Nanobody Mutations at the Surface of a DUF3223 Domain

The target was a bacterial DUF3223 domain-containing protein, and the sequence used may be just one domain of it.

Target sequence: MPAKPVEIGSLSFARKGDANDFFRDMLYKYELGDKVTSKDAEILTHLMHMHPEATEKIGPGIESFSVRTADYGTRCFWVNRVDGTTEKFSFRACY

Starting nanobody: QVQLVESGGGLVQVGGSLRLSCVVSGSISDYYTMGWYRQAPGKRREMVADINVIDYTKYAGSVKGRFTISRDNAKKTSYLQMNNVKPEDTGVYYCRLLIRTPYWGQGTQVTVSS

Predicted starting complex, target first:
């Protein structure tokens, strides 16, 4: 089957692999524990709304995003919620 | 300033149908998730359905197959089509808009009568 484009706000990728590369590159430009820039947070906010569990992941509200480890030490984006709680999410799950 | 206005509530007979609408006013972004929640007397507010920016939908098990959520981005409107309604569907129905934080409407009463 032909590859389906991935559109995330104003960003457009011809295929999932291109989007994977983009978010992997974003993920690895930060040190562990860093909050992402406001520009990247805008992109990640849009991406979050594409997640099947968006409502649960966002909870009471998005304050910021960070790069942290997840299960088995993997690098992952984390949403920092307005109530001080945090939750990891996979960018691959959003498309 | 964002405001949500629900409409379409009222009295409906068991087995009947009703369509709720929620219009969003004010400036909003393209990236949002719309939802419908309900609260019966003496119970907690519960999720009924939601729909995300790419039209992925989720439903409470009690309404799956009977209710359908949809949206019209041009009109900034969400709809809840309620078919084959049951007495347990009685309650106040709230529209919710999720951008970075949730916004809630004032609610619209749905009463299912026999």
């Amino acid at each position: 089957m032909p590859a389906k484009p991935v559109e995330i706000g104003s960003l457009s990728f011809a295929r999932k692999g291109d989007a994977n590369d983009f978010f992997r590159d974003m993920l690895y430009k930060y040190e562990l524990g860093d909050k992402v820039t406001s520009k990247d947070a805008e992109i990640l906010t849009h991406l979050m709304h594409m997640h099947p569990e968006a409502t649960e992941k966002i909870g009471p509200g998005i304050e910021s995003f960070s790069v942290r480890t997840a299960d088995y030490g993997t690098r992952c984006f984390w949403v920092n919620r307005v109530d001080g709680t945090t939750e990891k999410f996979s960018f691959r799950a959003c498309y | 300033q964002v405001q949500l206005v629900e409409s379409g509530g009222g009295l409906v007979q068991v087995g009947g149908s009703l369509r709720l609408s929620c219009v969003v006013s004010g400036s909003i972004s393209d990236y949002y998730t719309m939802g419908w929640y309900r609260q019966a007397p003496g119970k907690r507010r519960e999720m009924v359905a939601d729909i995300n920016v790419i039209d992925y939908t989720k439903y409470a098990g009690s309404v799956k197959g009977r209710f359908t959520i949809s949206r019209d981005n041009a009109k900034k409107t969400s709809y809840l089509q309620m078919n084959n309604v049951k007495p347990e569907d009685t309650g106040v129905y709230y529209c919710r808009l999720l951008i970075r934080t949730p916004y809630w409407g004032q609610g619209t009463q749905v009463t299912v009568s026999s």

Residues are numbered sequentially along each chain, without an antibody numbering scheme. None of these binders was made or assayed, so every structure and binding effect is a prediction.

The starting design sat with its three binding loops against a partly helical stretch of the target, from Thr45 to Glu63. In CDR1, Tyr31 rested on the target's Thr45 and His46, and Thr33 hydrogen-bonded to its His49. In CDR2, Asn52, Val53, Ile54 and Tyr56 lay along target residues His49 to Pro52. Beside them, Asp50 hydrogen-bonded to the target's Thr55, and Lys58 paired with its Glu53 and Glu56. CDR3 reached the target's Thr55 through Arg96, its His49 through Leu98 and Ile99, and its loop around Ile62 through Arg100 and Thr101.

Each candidate was built on the best design so far, the incumbent, and compared with it.

1. R96T lowered computed binding. Arg96, in CDR3, had hydrogen-bonded to the target's Thr55, whereas threonine kept no stable contact. Threonine can also donate a hydrogen bond, but it is much shorter than arginine and probably could not span the gap. The starting design remained the incumbent.

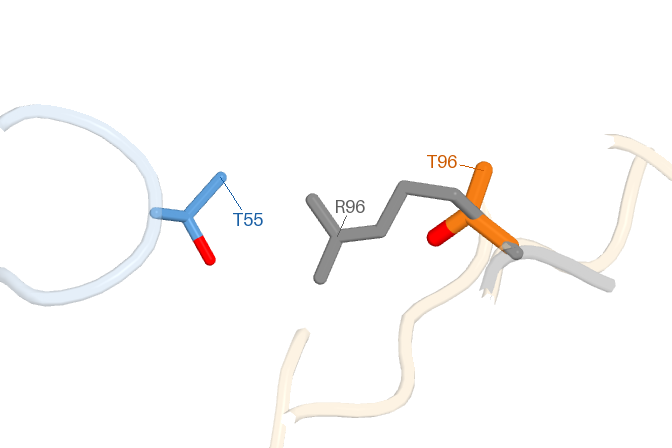
R96T is shown near the target's Thr55, with the old side chain gray, the new one orange and target residues blue. These views use one predicted model apiece and draw its polar contacts as dashes; the text goes by what most predictions agree on, which may be fewer bonds.

2. K58S was predicted to bind far more weakly and was dropped. Lys58, in CDR2, had formed salt bridges with the target's Glu53 and Glu56, while serine only grazed its Pro52. A long, positive side chain complements neighboring carboxylates, and serine has neither the charge nor the reach, which likely explains the large loss.

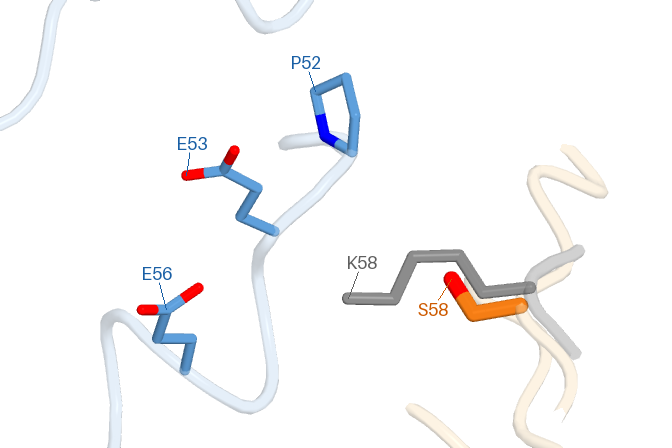
K58S is shown with the target's Pro52, Glu53 and Glu56.

3. Y56G with R100N underperformed in silico. Glycine lost the packing of CDR2's Tyr56 on the target's Pro52. In CDR3, Asn100 kept the main-chain hydrogen bond to the target's Ile62, but gave up arginine's packing there and its bonds to Thr45 and the Glu63 backbone. The binder's Asn52 also lost its bond to the target's His49 backbone. Either mutation could have been responsible, and neither was kept.

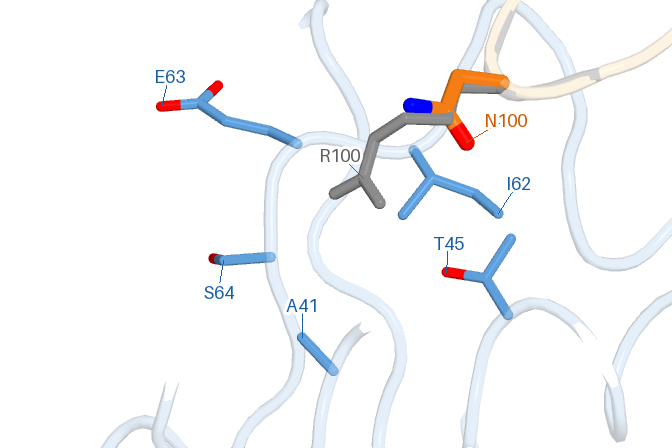
R100N is shown with the target's Ala41, Thr45, Ile62, Glu63 and Ser64.

4. D50T was strongly disfavored by the calculation. Asp50, in CDR2, had hydrogen-bonded to the target's Thr55, and a carboxylate is a good acceptor for a hydroxyl group. With threonine, the complex could not be modelled reliably, so the loss cannot be traced to any one contact. Aspartate stayed.

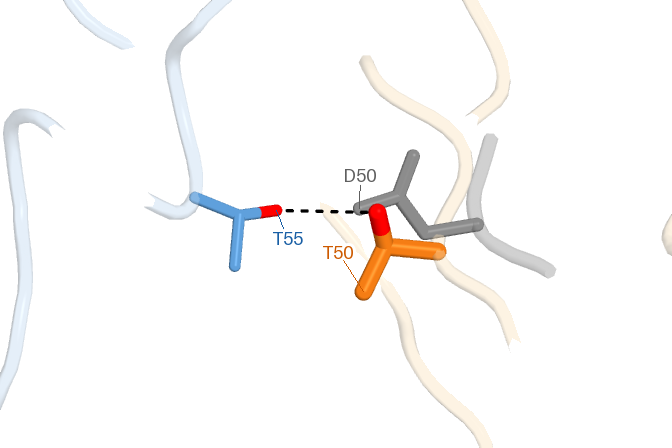
D50T is shown beside the target's Thr55.

5. With T33L, computed binding fell steeply. Thr33, in CDR1, had hydrogen-bonded to the target's His49 through both side chain and backbone. Leucine instead leaned on the target's Ala54 and Thr55, and the binder's Leu98 lost its packing on His49. The new nonpolar contacts seem to have been a poor exchange for a compact hydroxyl group beside the histidine, and the candidate was discarded.

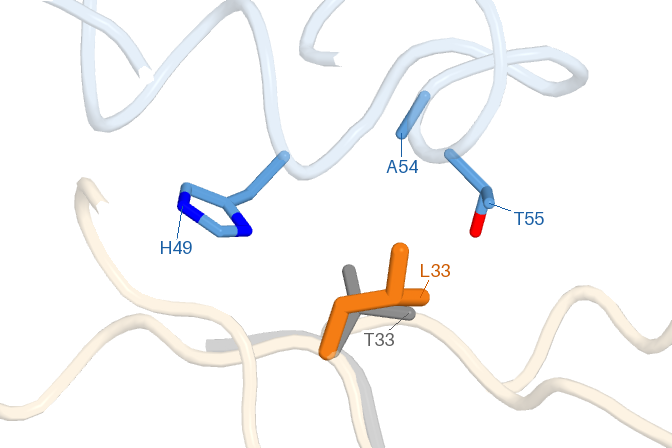
T33L is shown among the target's His49, Ala54 and Thr55.

6. Y56V was expected to hurt binding and was not kept. The binder's Tyr56 had lain against the target's Pro52, but valine made no lasting contact. An aromatic face packs well on a proline ring, and valine, though hydrophobic, was probably too short to replace it.

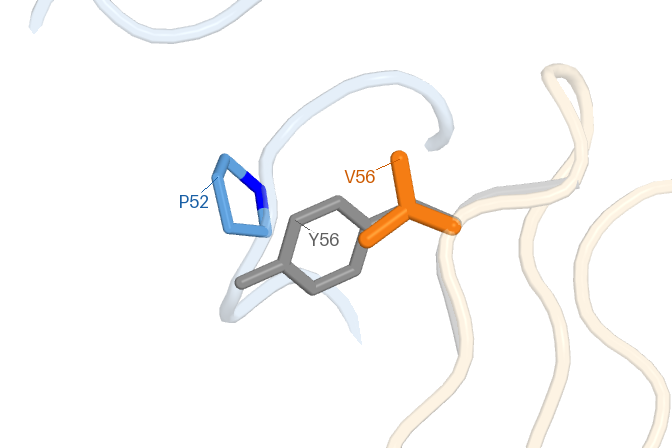
Y56V is shown next to the target's Pro52.

7. Y31R with T101P underperformed badly in silico. The binder's Tyr31 had packed on the target's Thr45 and His46, and its Thr101 on the target's Gly61. The candidate had no dependable binding pose. Arginine replaces a ring with a flexible, charged chain, and proline restricts the backbone, so either might have disturbed the fit. The incumbent stood.

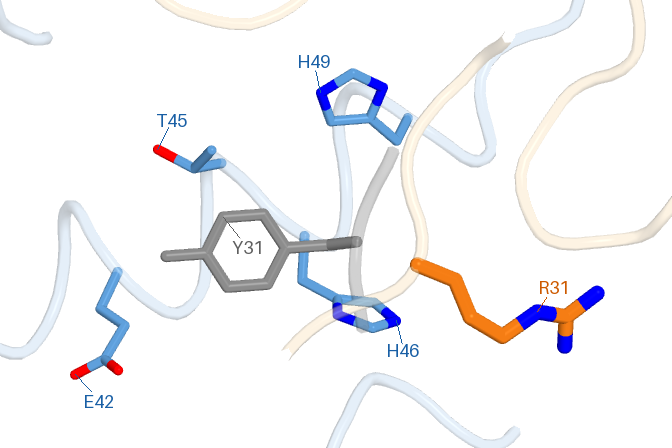
Y31R, with the variant laid onto the earlier design's pose, is shown near the target's Glu42, Thr45, His46 and His49.

8. Y56G with I99L was predicted to bind much more weakly. Leu99, in CDR3, preserved the backbone hydrogen bond to the target's His49, and the binder's Arg100 gained a bond to the target's Ile62 backbone. As in candidate 3, however, Gly56 left the target's Pro52, and the binder's Asn52 lost its bond to His49. These changes point toward the glycine, although it was not tried alone. Both mutations were set aside.

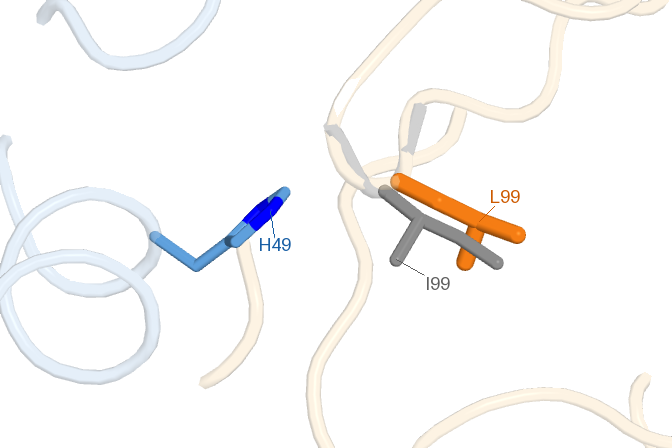
I99L is shown beside the target's His49.

9. Y56E sent computed binding sharply down. In place of tyrosine's packing on the target's Pro52, glutamate merely brushed Met50, His51 and Pro52. It fared worse than valine had, perhaps because it both removed the ring and brought a negative charge near the target's Glu53 and Glu56. The binder kept Tyr56.

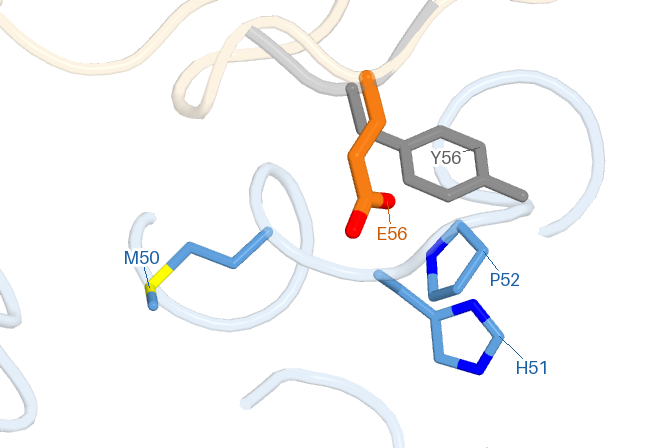
Y56E is shown with the target's Met50, His51 and Pro52.

10. Y31F with V53I left computed binding essentially unchanged. Phe31 packed on the target's Thr45 and His46 as tyrosine had. In CDR2, Ile53 retained valine's packing on the target's His49 and Met50, extended it to His46, and added a main-chain hydrogen bond with His49. The extra contacts brought no net predicted benefit, though opposing effects of the two mutations could not be excluded. The incumbent did not change.

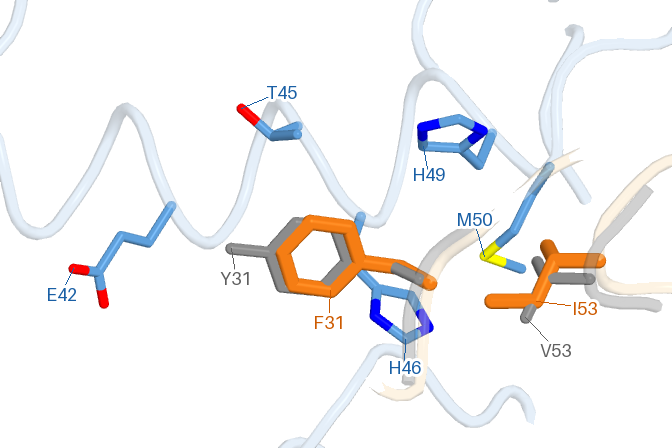
Y31F and V53I are shown with the target's Glu42, Thr45, His46, His49 and Met50.

11. V53A outperformed the incumbent in silico. Alanine gave up valine's packing on the target's Met50, stayed against His49, and made a main-chain hydrogen bond with it. Elsewhere, the binder's Tyr31 gained a bond to the target's Glu7 backbone, and Arg100 gained one to its Ile62 backbone. Ile53 had made the same bond with His49 without an overall gain, so the benefit may instead have come from the small side chain letting nearby residues settle. This candidate became the incumbent.

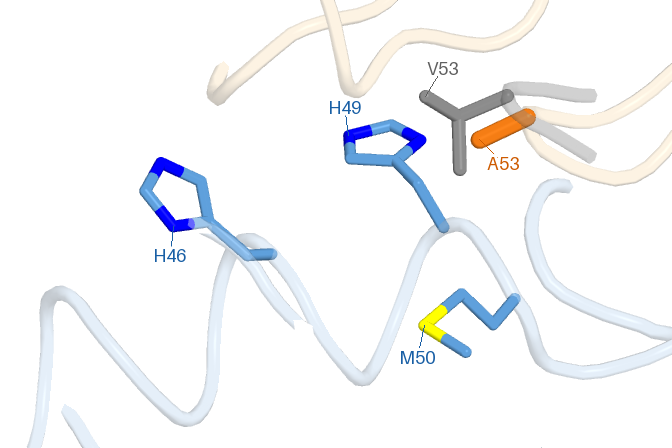
V53A is shown with the target's His46, His49 and Met50.

12. T33Q was heavily disfavored by the calculation and was dropped. The binder's Thr33 had hydrogen-bonded to the target's His49, but with glutamine no trustworthy pose emerged. Since polar glutamine and nonpolar leucine both fared poorly, the position probably had little room for a longer side chain, or needed threonine's precisely placed hydroxyl.

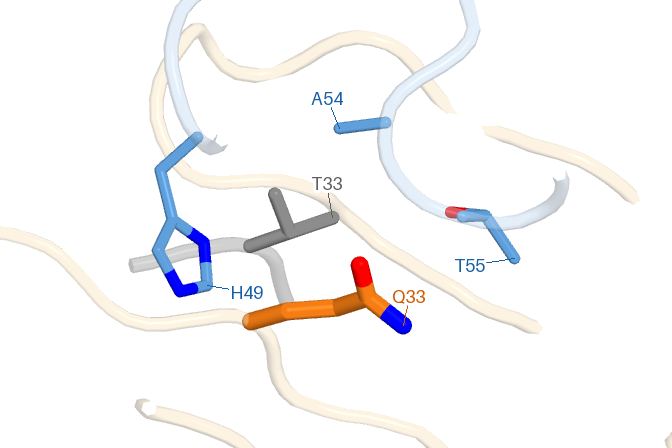
T33Q is shown with the target's His49, Ala54 and Thr55.

13. Y31P with N52D was expected to hurt binding greatly. In the incumbent, Tyr31 now hydrogen-bonded to the backbone of the target's Glu7 and Gly9 and packed on its Ile8, Gly9, His46 and Met50. The binder's Asn52 lay on the target's His49 and Met50 and bonded to the backbone of Met50 and His51. Proline lacks tyrosine's reach and hydroxyl, and aspartate lacks asparagine's donor group. The candidate's pose was too uncertain to reveal which mattered, and neither mutation was kept.

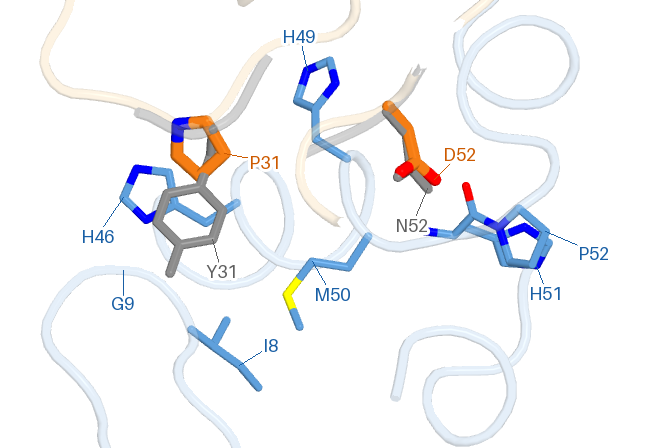
Y31P and N52D, with the variant laid onto the earlier design's pose, are shown near the target's Ile8, Gly9, His46, His49, Met50, His51 and Pro52.

14. I99L with T101L was predicted to bind more tightly. Leu99 kept the backbone hydrogen bond to the target's His49. Where Thr101 had packed on the target's Gly61, Leu101 only skimmed Pro60, Gly61 and Val82. These contacts do not explain the gain, and neither CDR3 mutation was isolated, although the result suggests that Leu99 was not the main problem in candidate 8. Both joined V53A in the new incumbent.

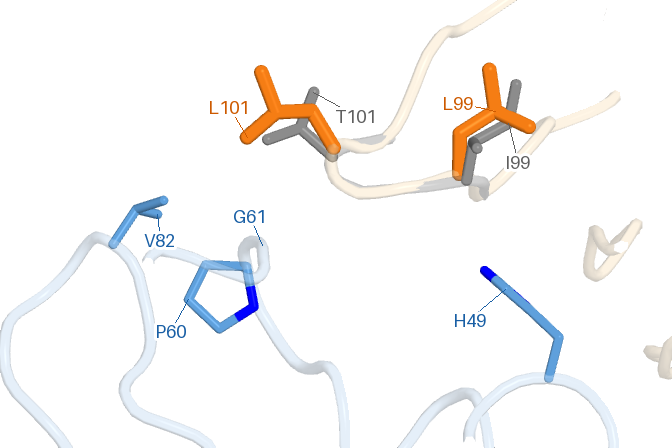
I99L and T101L are shown with the target's His49, Pro60, Gly61 and Val82.

15. R100K made no appreciable difference to computed binding. Lysine preserved the main-chain hydrogen bond and the packing with the target's Ile62, but lost arginine's side-chain bonds to the backbone of Ile62 and Glu63. Those bonds thus appeared dispensable, at least with another long, positive side chain in place. The incumbent retained Arg100.

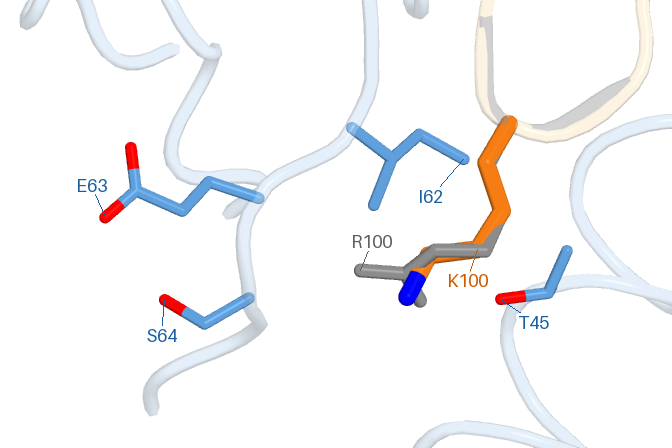
R100K is shown with the target's Thr45, Ile62, Glu63 and Ser64.

16. Y56F performed about as well as the incumbent in silico and did not replace it. Phenylalanine packed on the target's Pro52 just as tyrosine had. The binder's Asp50 came close to the target's like-charged Glu56, without an evident net cost. Set beside the valine and glutamate results, this suggests that position 56 needed the ring and could spare the hydroxyl.

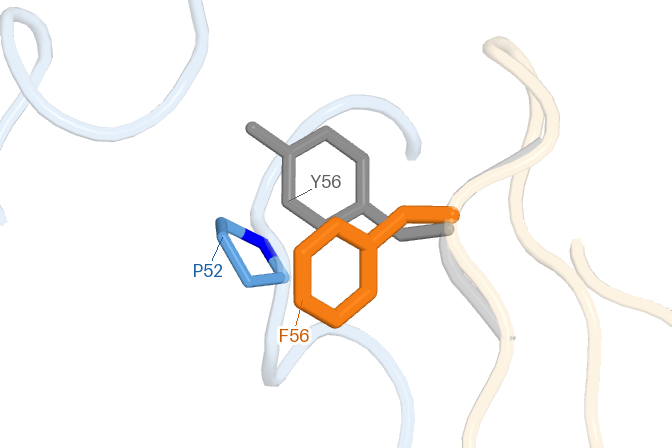
Y56F is shown against the target's Pro52.

17. N52V brought a large drop in computed binding and was discarded. Asn52 had packed on the target's His49 and Met50 and hydrogen-bonded to the backbone of Met50 and His51, whereas valine rested only on Ala54. The binder's Tyr31 also lost its bond to the target's Gly9 backbone. Backbone groups at the end of a helix often need polar partners, a role that asparagine probably filled and valine could not.

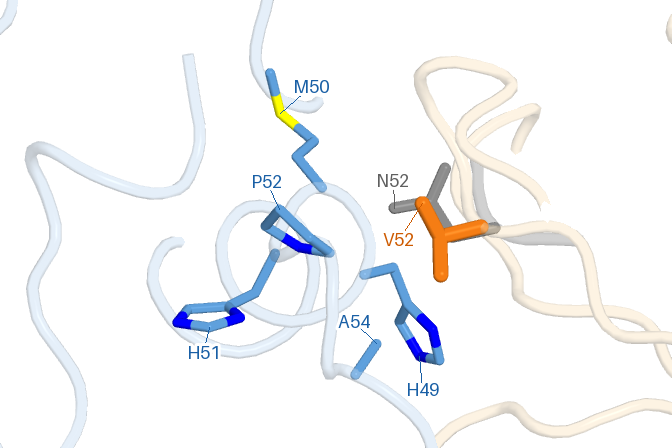
N52V is shown with the target's His49, Met50, His51, Pro52 and Ala54.

The best design overall was candidate 14, carrying V53A, I99L and T101L. It was predicted to bind far more tightly than the starting nanobody, and its interface was modelled with confidence.

Final design: QVQLVESGGGLVQVGGSLRLSCVVSGSISDYYTMGWYRQAPGKRREMVADINAIDYTKYAGSVKGRFTISRDNAKKTSYLQMNNVKPEDTGVYYCRLLLRLPYWGQGTQVTVSS

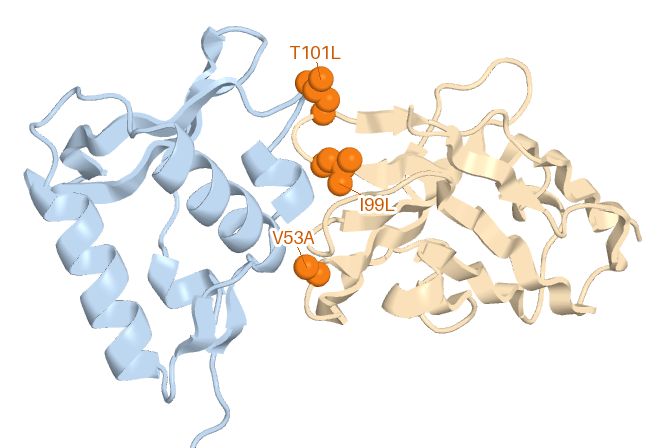
The whole final complex is shown with the target pale blue, the binder pale orange and the side chains that differ from the start as orange spheres.

For this target, the predictions favored a binder gathered around His49 and the residues just after it. Binder positions 33, 52, 53, 98 and 99 all met that histidine. The preferred side chains were a compact hydroxyl at 33, an amide able to bond to the target's backbone at 52, and a small alanine at 53. Further along, the target's Pro52 suited an aromatic ring at binder position 56, its Glu53 and Glu56 suited a long, positive Lys58, and its Thr55 suited Asp50 and Arg96 as hydrogen-bond partners.

At the edges, the binder's Tyr31 reached the target's Glu7 to Gly9, though its own contribution was never isolated. Arginine and lysine served about equally at 100, against the target's Ile62, and leucines at 99 and 101 were favored as a pair. The predictions argued against lengthening residue 33, putting valine at 52, removing the ring at 56 or placing an acid there, and trading the charged residues at 50, 58 and 96 for short, neutral ones.